The target is a bacterial DUF3052 domain-containing protein.

Target sequence: MTSGYSGTPLAKKLGYKPAMRAAVLGAPNDYKNWLEPLPDGVEFGVDDPELVHIFATERAVLETAMTHWRGALRSDGMVWVSWPKKASKVPTDITEDVIREVCLPLGFVDVKVCAVSNVWSGLKLVVRKELR

Starting nanobody, numbered sequentially rather than by an antibody scheme: DVQLVESGGGLVQPGGSLRLSCAASGFTFSDYDVGWFRQAPGKEREFIGAIIIIGNLPYYAYSEKGRFTISRDNSKNTLYLQMNSLRPEDTAVYYCAAAEGLQFSGESIDYWGQGTLVTVSS

Modelled complex:
Amino acid sequence: MTSGYSGTPLAKKLGYKPAMRAAVLGAPNDYKNWLEPLPDGVEFGVDDPELVHIFATERAVLETAMTHWRGALRSDGMVWVSWPKKASKVPTDITEDVIREVCLPLGFVDVKVCAVSNVWSGLKLVVRKELR
Amino acid sequence: DVQLVESGGGLVQPGGSLRLSCAASGFTFSDYDVGWFRQAPGKEREFIGAIIIIGNLPYYAYSEKGRFTISRDNSKNTLYLQMNSLRPEDTAVYYCAAAEGLQFSGESIDYWGQGTLVTVSS
């Protein structure tokens, strides 16, 4: 199923690739359905993930998770942060600007925005090139 | 052998409260994120919330409305779910789950309990 934002499947937009190692925090129950078709051999819940996807509504959760992954993520890895769209009316203290306030001082840079679902936006972050 | 055993389920009237417990054994409980899912009849399993090990930070599903409180007692290897102001739509099998840190999502769960049934009946 495509995300409805473009014709490209969500898993491709997020950068899932065959045999990729992934870690996910707090995903809604439909997340794996949204990812179909998932590339063959993607593994969740494993050491040394290449892709991390964090669903957060509270800044404290975001701060804790991103501080951890800055230390633990491979230098060539990616982190997607998802937060509720304003139109969803889900209570949150997270905005795109808050994500930058938390993540840029840690050494990340934001590189891409996409819709993940009708509720969730996503912002892709990677470690700054000079810190790799 | 790893075990997660839920208890405290049962029949309760709307507006009532229940406290669920999850007794853990066979792994170092304090090293894991632990949390709760539920599955209502005919529906997919649904994340409720967890306590992530770093900072012992409670984290709740975005749809949670503040009626549920998750806590853990590492000295007893036990996770709790306090449910207040229960409604018929809260009827479900409630599952305890554990995952290595900061990967607590249905796709990444290492250990599941067998579940305890909660029925909220008017």
């Amino acid at each position: 199923m495509t995300s409805g934002y473009s014709g490209t499947p969500l898993a491709k937009k997020l950068g899932y690739k065959p045999a990729m190692r992934a870690a996910v925090l707090g995903a809604p129950n439909d997340y794996k359905n949204w990812l179909e078709p998932l590339p063959d051999g993607v593994e969740f819940g494993v050491d040394d993930p290449e892709l991390v996807h964090i669903f957060a509504t509270e800044r404290a959760v975001l701060e804790t998770a991103m501080t951890h992954w800055r230390g633990a993520l491979r230098s060539d890895g990616m982190v997607w942060v998802s937060w509720p769209k304003k139109a969803s009316k889900v209570p949150t203290d997270i905005t795109e600007d808050v994500i930058r306030e938390v993540c840029l001082p840690l050494g990340f840079v934001d590189v891409k925005v996409c819709a993940v679902s009708n509720v969730w936006s996503g912002l892709k972050l990677v470690v700054r090139k000079e810190l790799r | 052998d790893v075990q997660l055993v839920e208890s405290g389920g049962g029949l309760v009237q709307p507006g009532g409260s229940l406290r669920l417990s999850c007794a853990a054994s066979g792994f170092t409980f304090s090293d894991y994120d632990v949390g709760w899912f539920r599955q209502a009849p005919g529906k997919e399993r649904e994340f409720i919330g967890a306590i992530i090990i770093i900072g012992n930070l409670p984290y709740y599903a975005y749809s949670e409305k503040g009626r549920f409180t998750i806590s853990r007692d590492n000295s007893k290897n036990t996770l709790y779910l306090q449910m207040n102001s229960l409604r018929p739509e809260d009827t479900a099998v409630y599952y305890c789950a554990a995952a290595e840190g900061l990967q607590f999502s249905g796709e990444s769960i290492d250990y599941w309990g067998q579940g305890t049934l909660v029925t909220v009946s008017s």

All structures and binding outcomes here are computed predictions, not measurements.

Q: Could Y59→F/S105→L cost the binder some of its grip on the target?

A: Yes, the predicted grip loosens sharply. In the starting design, Y59 of CDR2 rests against target L25, G26 and V61 and hydrogen-bonds to the backbone of target F55, while S105 of CDR3 touches target V24. The swaps remove both hydroxyls, and the variant cannot be placed reliably. This round cannot separate their effects, and the start remains the running best.

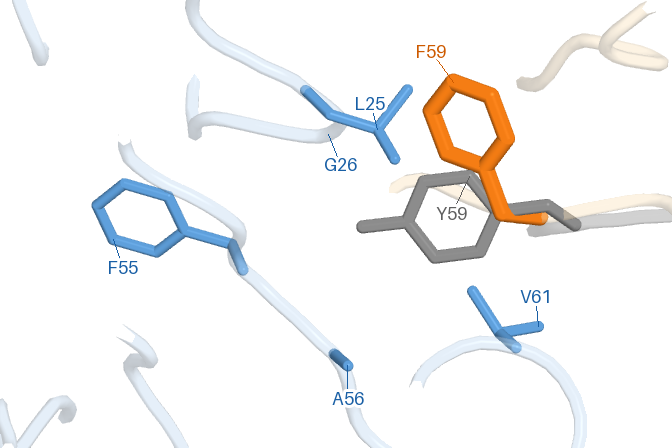
Y59→F beside target L25, F55 and V61, with the old side chain gray, the new one orange and target residues blue. In every panel, a dashed line is a polar contact in that particular model; the text follows the consensus of the predictions, so the two can differ.

Q: How is the thermodynamic favourability of binding affected by S105→Y?

A: It is predicted to stay about the same. Tyrosine keeps serine's contact with target V24 and also reaches Y31, K32 and F44. However, binder L102 loses touch with target W69, and binder F104 loses its backbone hydrogen bond to target G26. The gains and losses may cancel, and the swap is not kept.

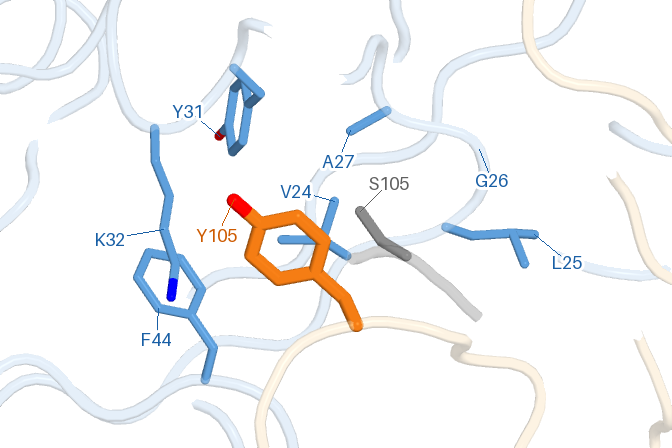
S105→Y with target V24, Y31, K32 and F44.

Q: Does Y59→N/S108→D reduce the binder's affinity for the target?

A: Yes, predicted affinity falls steeply, and no dependable complex emerges. Asparagine lacks the ring that binder Y59 lays against target L25 and V61. Aspartate puts a negative charge where S108 of CDR3 hydrogen-bonds to the backbone of target G45. Either swap could be responsible, and both are dropped.

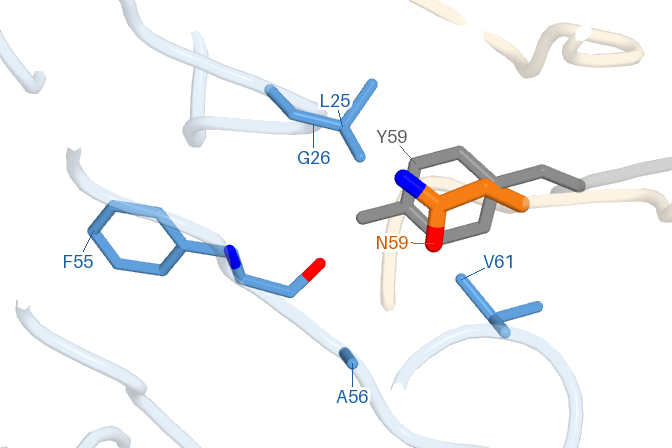
Y59→N with target L25, G26, F55 and V61.

Q: Could E107→R loosen the binder's hold?

A: Yes, the modelled hold is far weaker. E107 of CDR3 lies against target F44, whereas the arginine variant has no trustworthy bound position. Its reversed charge or longer side chain may suit this site poorly, though the F44 contact alone does not explain so large a loss. Glutamate stays.

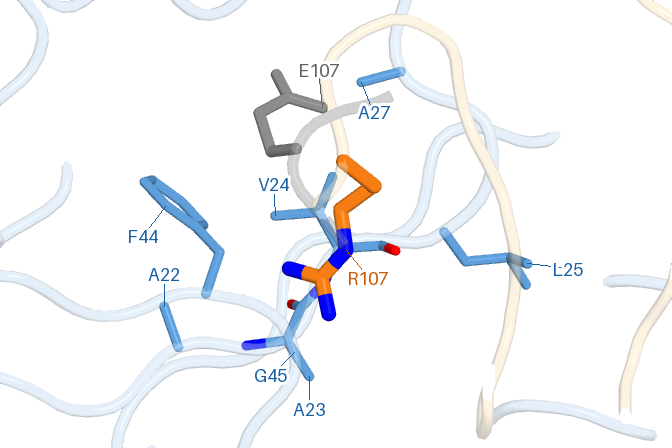
E107→R laid onto the earlier design's pose, near target V24, A27 and F44.

Q: What does I54→L do to the favourability of binding?

A: Computed favourability hardly moves. In this CDR2 position, leucine touches target T64 and H68 just as isoleucine does. The two are equal in size and similarly hydrophobic, and the branching seems to matter little. The running best keeps isoleucine.

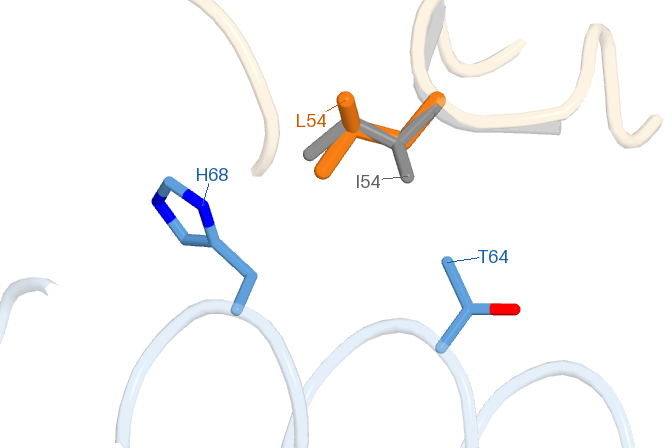
Binder I54→L with target T64 and H68.

Q: Does L57→W/E107→L lower affinity?

A: Yes, expected affinity is much lower. L57 of CDR2 sits against A60 and V61 on a target helix, where tryptophan may be too bulky. Leucine at binder position 107 removes the charge beside target F44. With no reliable structure for the pair, the cause stays open, and neither swap is retained.

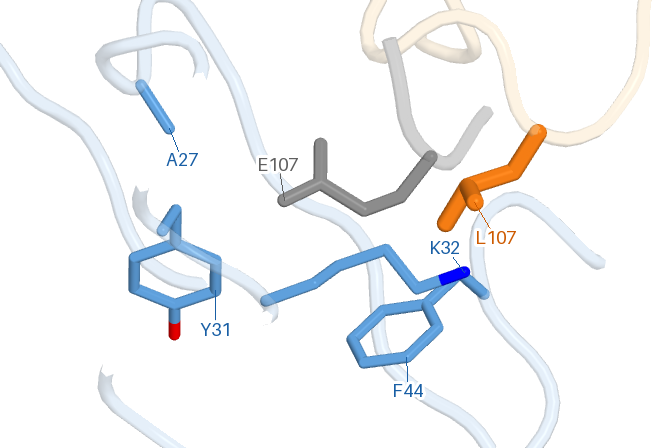
E107→L with target A27, Y31, K32 and F44.

Q: Could Q103→F/F104→W weaken the grip?

A: Yes, the predicted grip weakens greatly, leaving the binder's placement uncertain. In CDR3, Q103 touches target A23 and G45 and hydrogen-bonds to the G45 backbone, while F104 pairs backbone to backbone with target G26. A phenylalanine side chain cannot replace glutamine's hydrogen bond, and the bulkier rings might displace the loop. Both swaps are set aside, their separate effects unknown.

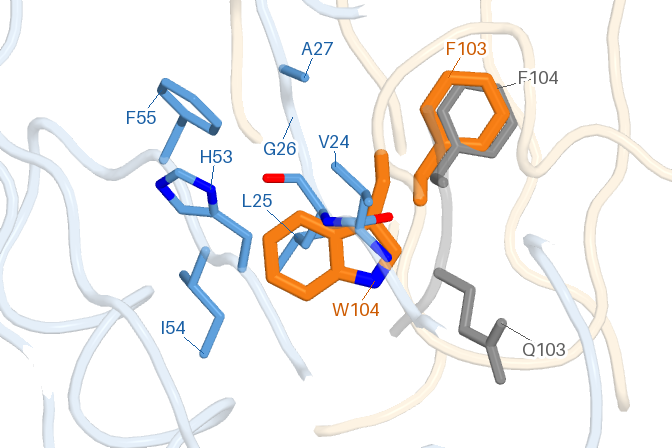
Q103→F/F104→W laid onto the earlier design's pose, near target V24, L25, G26 and F55.

Q: How does the favourability of binding respond to S105→G/E107→G?

A: It is predicted to plunge. Glycines strip away the CDR3 side chains that meet target V24 and F44, and no credible bound arrangement remains. Lost packing or a floppier loop could be the reason, but neither swap can be singled out. Both are discarded.

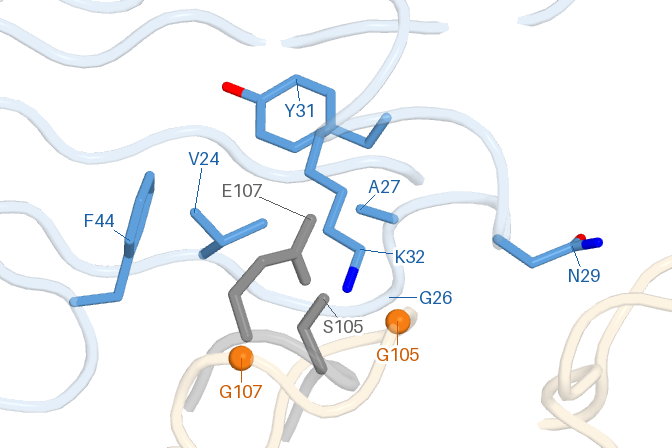
S105→G/E107→G laid onto the earlier design's pose, near target V24, K32 and F44.

Q: Does L102→Q reduce affinity?

A: Yes, computed affinity drops a long way. L102 of CDR3 nestles against target A65, H68 and W69 along a helix, while the glutamine variant finds no convincing fit. This lone swap suggests that the patch wants a nonpolar partner, since burying an amide is costly unless its hydrogen bonds are satisfied. Leucine stays.

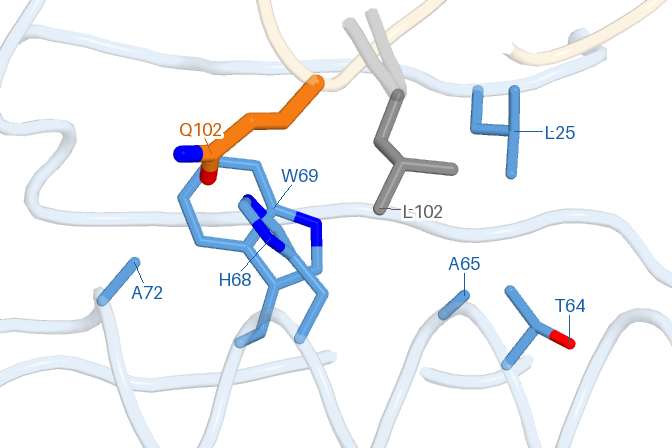
L102→Q laid onto the earlier design's pose, beside target A65, H68 and W69.

Q: Could Y59→W/Q103→K cost the binder some grip?

A: Yes, the modelled grip slackens severely, and the new contacts cannot be trusted. Tryptophan may crowd the spot binder Y59 occupies by target L25 and V61. Lysine brings a charge to target A23 and G45, where glutamine offers a neutral amide. The round isolates neither effect, and the running best is unchanged.

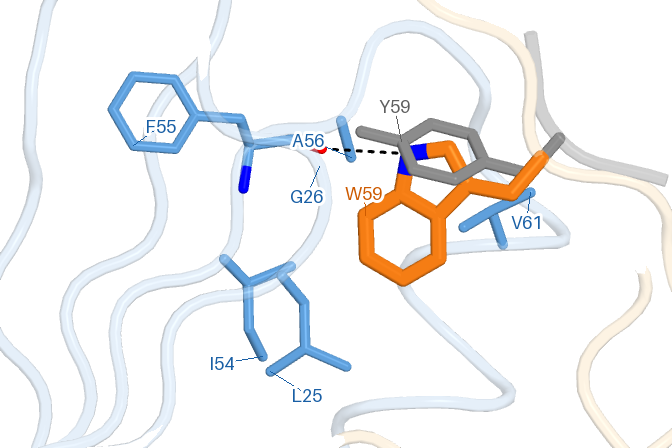
Y59→W with target L25, G26, F55 and V61.

Q: How is the favourability of binding affected by Q103→H/S108→L?

A: It goes far down in the prediction, with no well-defined complex. Binder Q103 and S108 both hydrogen-bond to the backbone of target G45. Leucine's side chain cannot do so, and histidine may lack glutamine's reach. Their shares of the loss are unknown, and neither is kept.

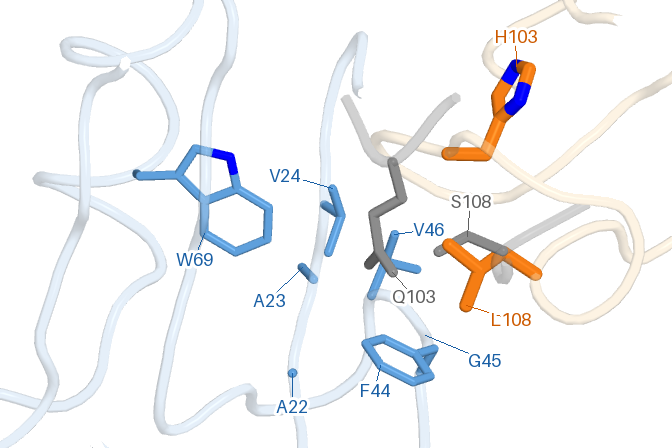
Q103→H/S108→L with target A23, F44, G45 and W69.

Q: Does S105→L on its own lower affinity?

A: Yes, predicted affinity is far lower. Serine fits beside target V24, but with leucine the binder has no reliable placement. Size alone is an unlikely cause, since tyrosine is tolerated, so leucine's branched shape or missing hydroxyl may be to blame. The swap is dropped. It could also account for the first round's loss, leaving the effect of Y59→F unresolved.

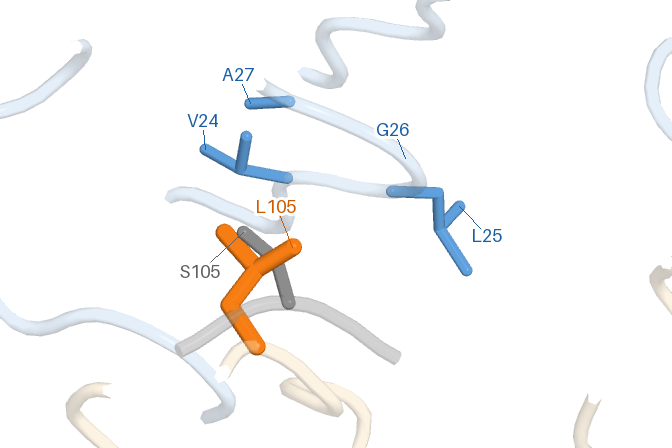
S105→L with target V24, L25, G26 and A27.

Q: Could L102→F/S108→G loosen the binder's hold?

A: No, the predicted hold tightens greatly. Phenylalanine keeps leucine's contacts with target A65, H68 and W69 and adds T64. Glycine gives up serine's hydrogen bond and only grazes target F44 and G45. Elsewhere, binder Q103 reaches target W69, binder I54 leaves target H68, and binder Y59 and Q103 lose their hydrogen bonds to the target backbone. A broader ring may cover the helix better, and glycine may let the loop settle, but neither can be credited alone. This variant becomes the running best.

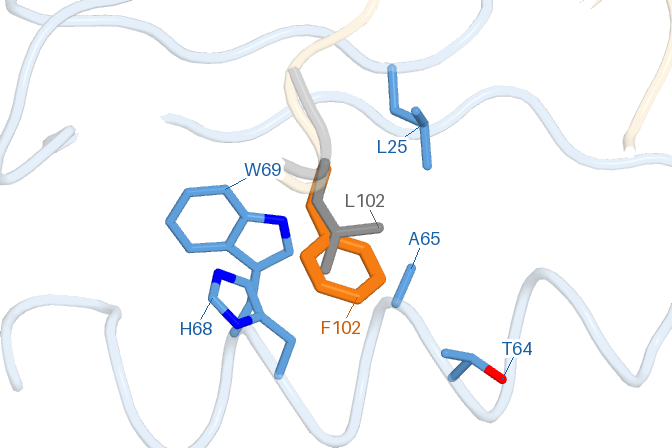
L102→F with target T64, A65, H68 and W69.

Q: What does Y59→W alone do to the favourability of binding?

A: Computed favourability falls sharply. In the running best, Y59 still lies against target L25, G26 and V61, whereas the tryptophan variant cannot be positioned with confidence. The hydrogen bond to target F55 is already absent, so a poor fit of the larger ring is the likelier explanation. Tyrosine stays.

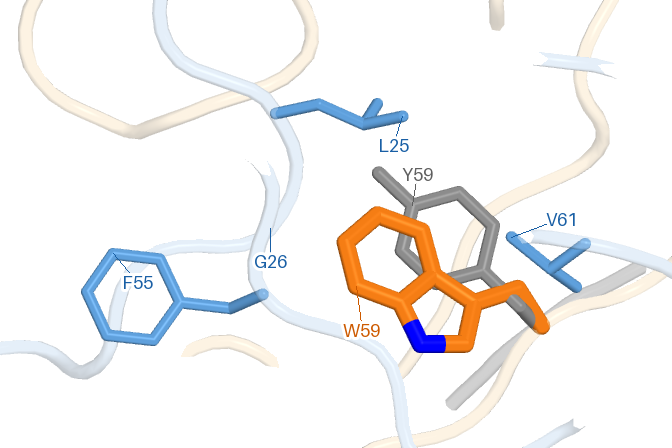
Y59→W beside target L25, G26, F55 and V61.

Q: Does S105→Y reduce affinity now that the binder carries F102 and G108?

A: No, predicted affinity increases. Serine touches only target V24, while tyrosine also meets A27, Y31 and F44. Binder F102 gains a backbone hydrogen bond to target W69, binder F104 pairs backbones with target V24, and binder E107 forms a salt bridge with target K32, although binder Q103 leaves target W69. The same swap made little difference earlier, which suggests that its value depends on the surrounding loop. It is kept.

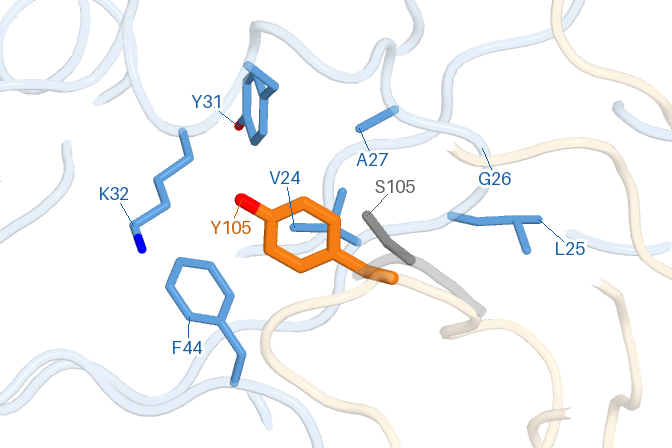
S105→Y with target V24, A27, Y31 and F44.

The best design overall carries L102→F/S105→Y/S108→G and is predicted to bind far better than the start.

Final sequence: DVQLVESGGGLVQPGGSLRLSCAASGFTFSDYDVGWFRQAPGKEREFIGAIIIIGNLPYYAYSEKGRFTISRDNSKNTLYLQMNSLRPEDTAVYYCAAAEGFQFYGEGIDYWGQGTLVTVSS

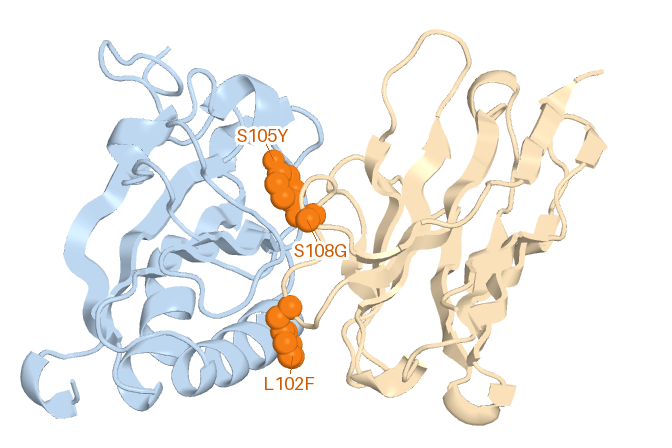
The final complex, with the target pale blue, the binder pale orange and the side chains that differ from the start as orange spheres.

Against this target, the predictions favour an interface carried by CDR3 and supported by CDR2. Binder position 102 suits a large nonpolar side chain against the target helix at T64, A65, H68 and W69, with phenylalanine faring best when paired with glycine at 108. In that setting, position 105 prefers tyrosine, spread across target V24, A27, Y31 and F44. Glutamate is favoured at 107, plausibly because it can pair with target K32. In CDR2, the predictions support keeping tyrosine at 59 against target L25 and V61, while 54 accepts isoleucine or leucine.

They argue against glutamine at binder position 102, leucine at 105, arginine at 107 and tryptophan at 59. Keeping binder L57, Q103 and F104 is the cautious choice, though the evidence there comes only from paired swaps.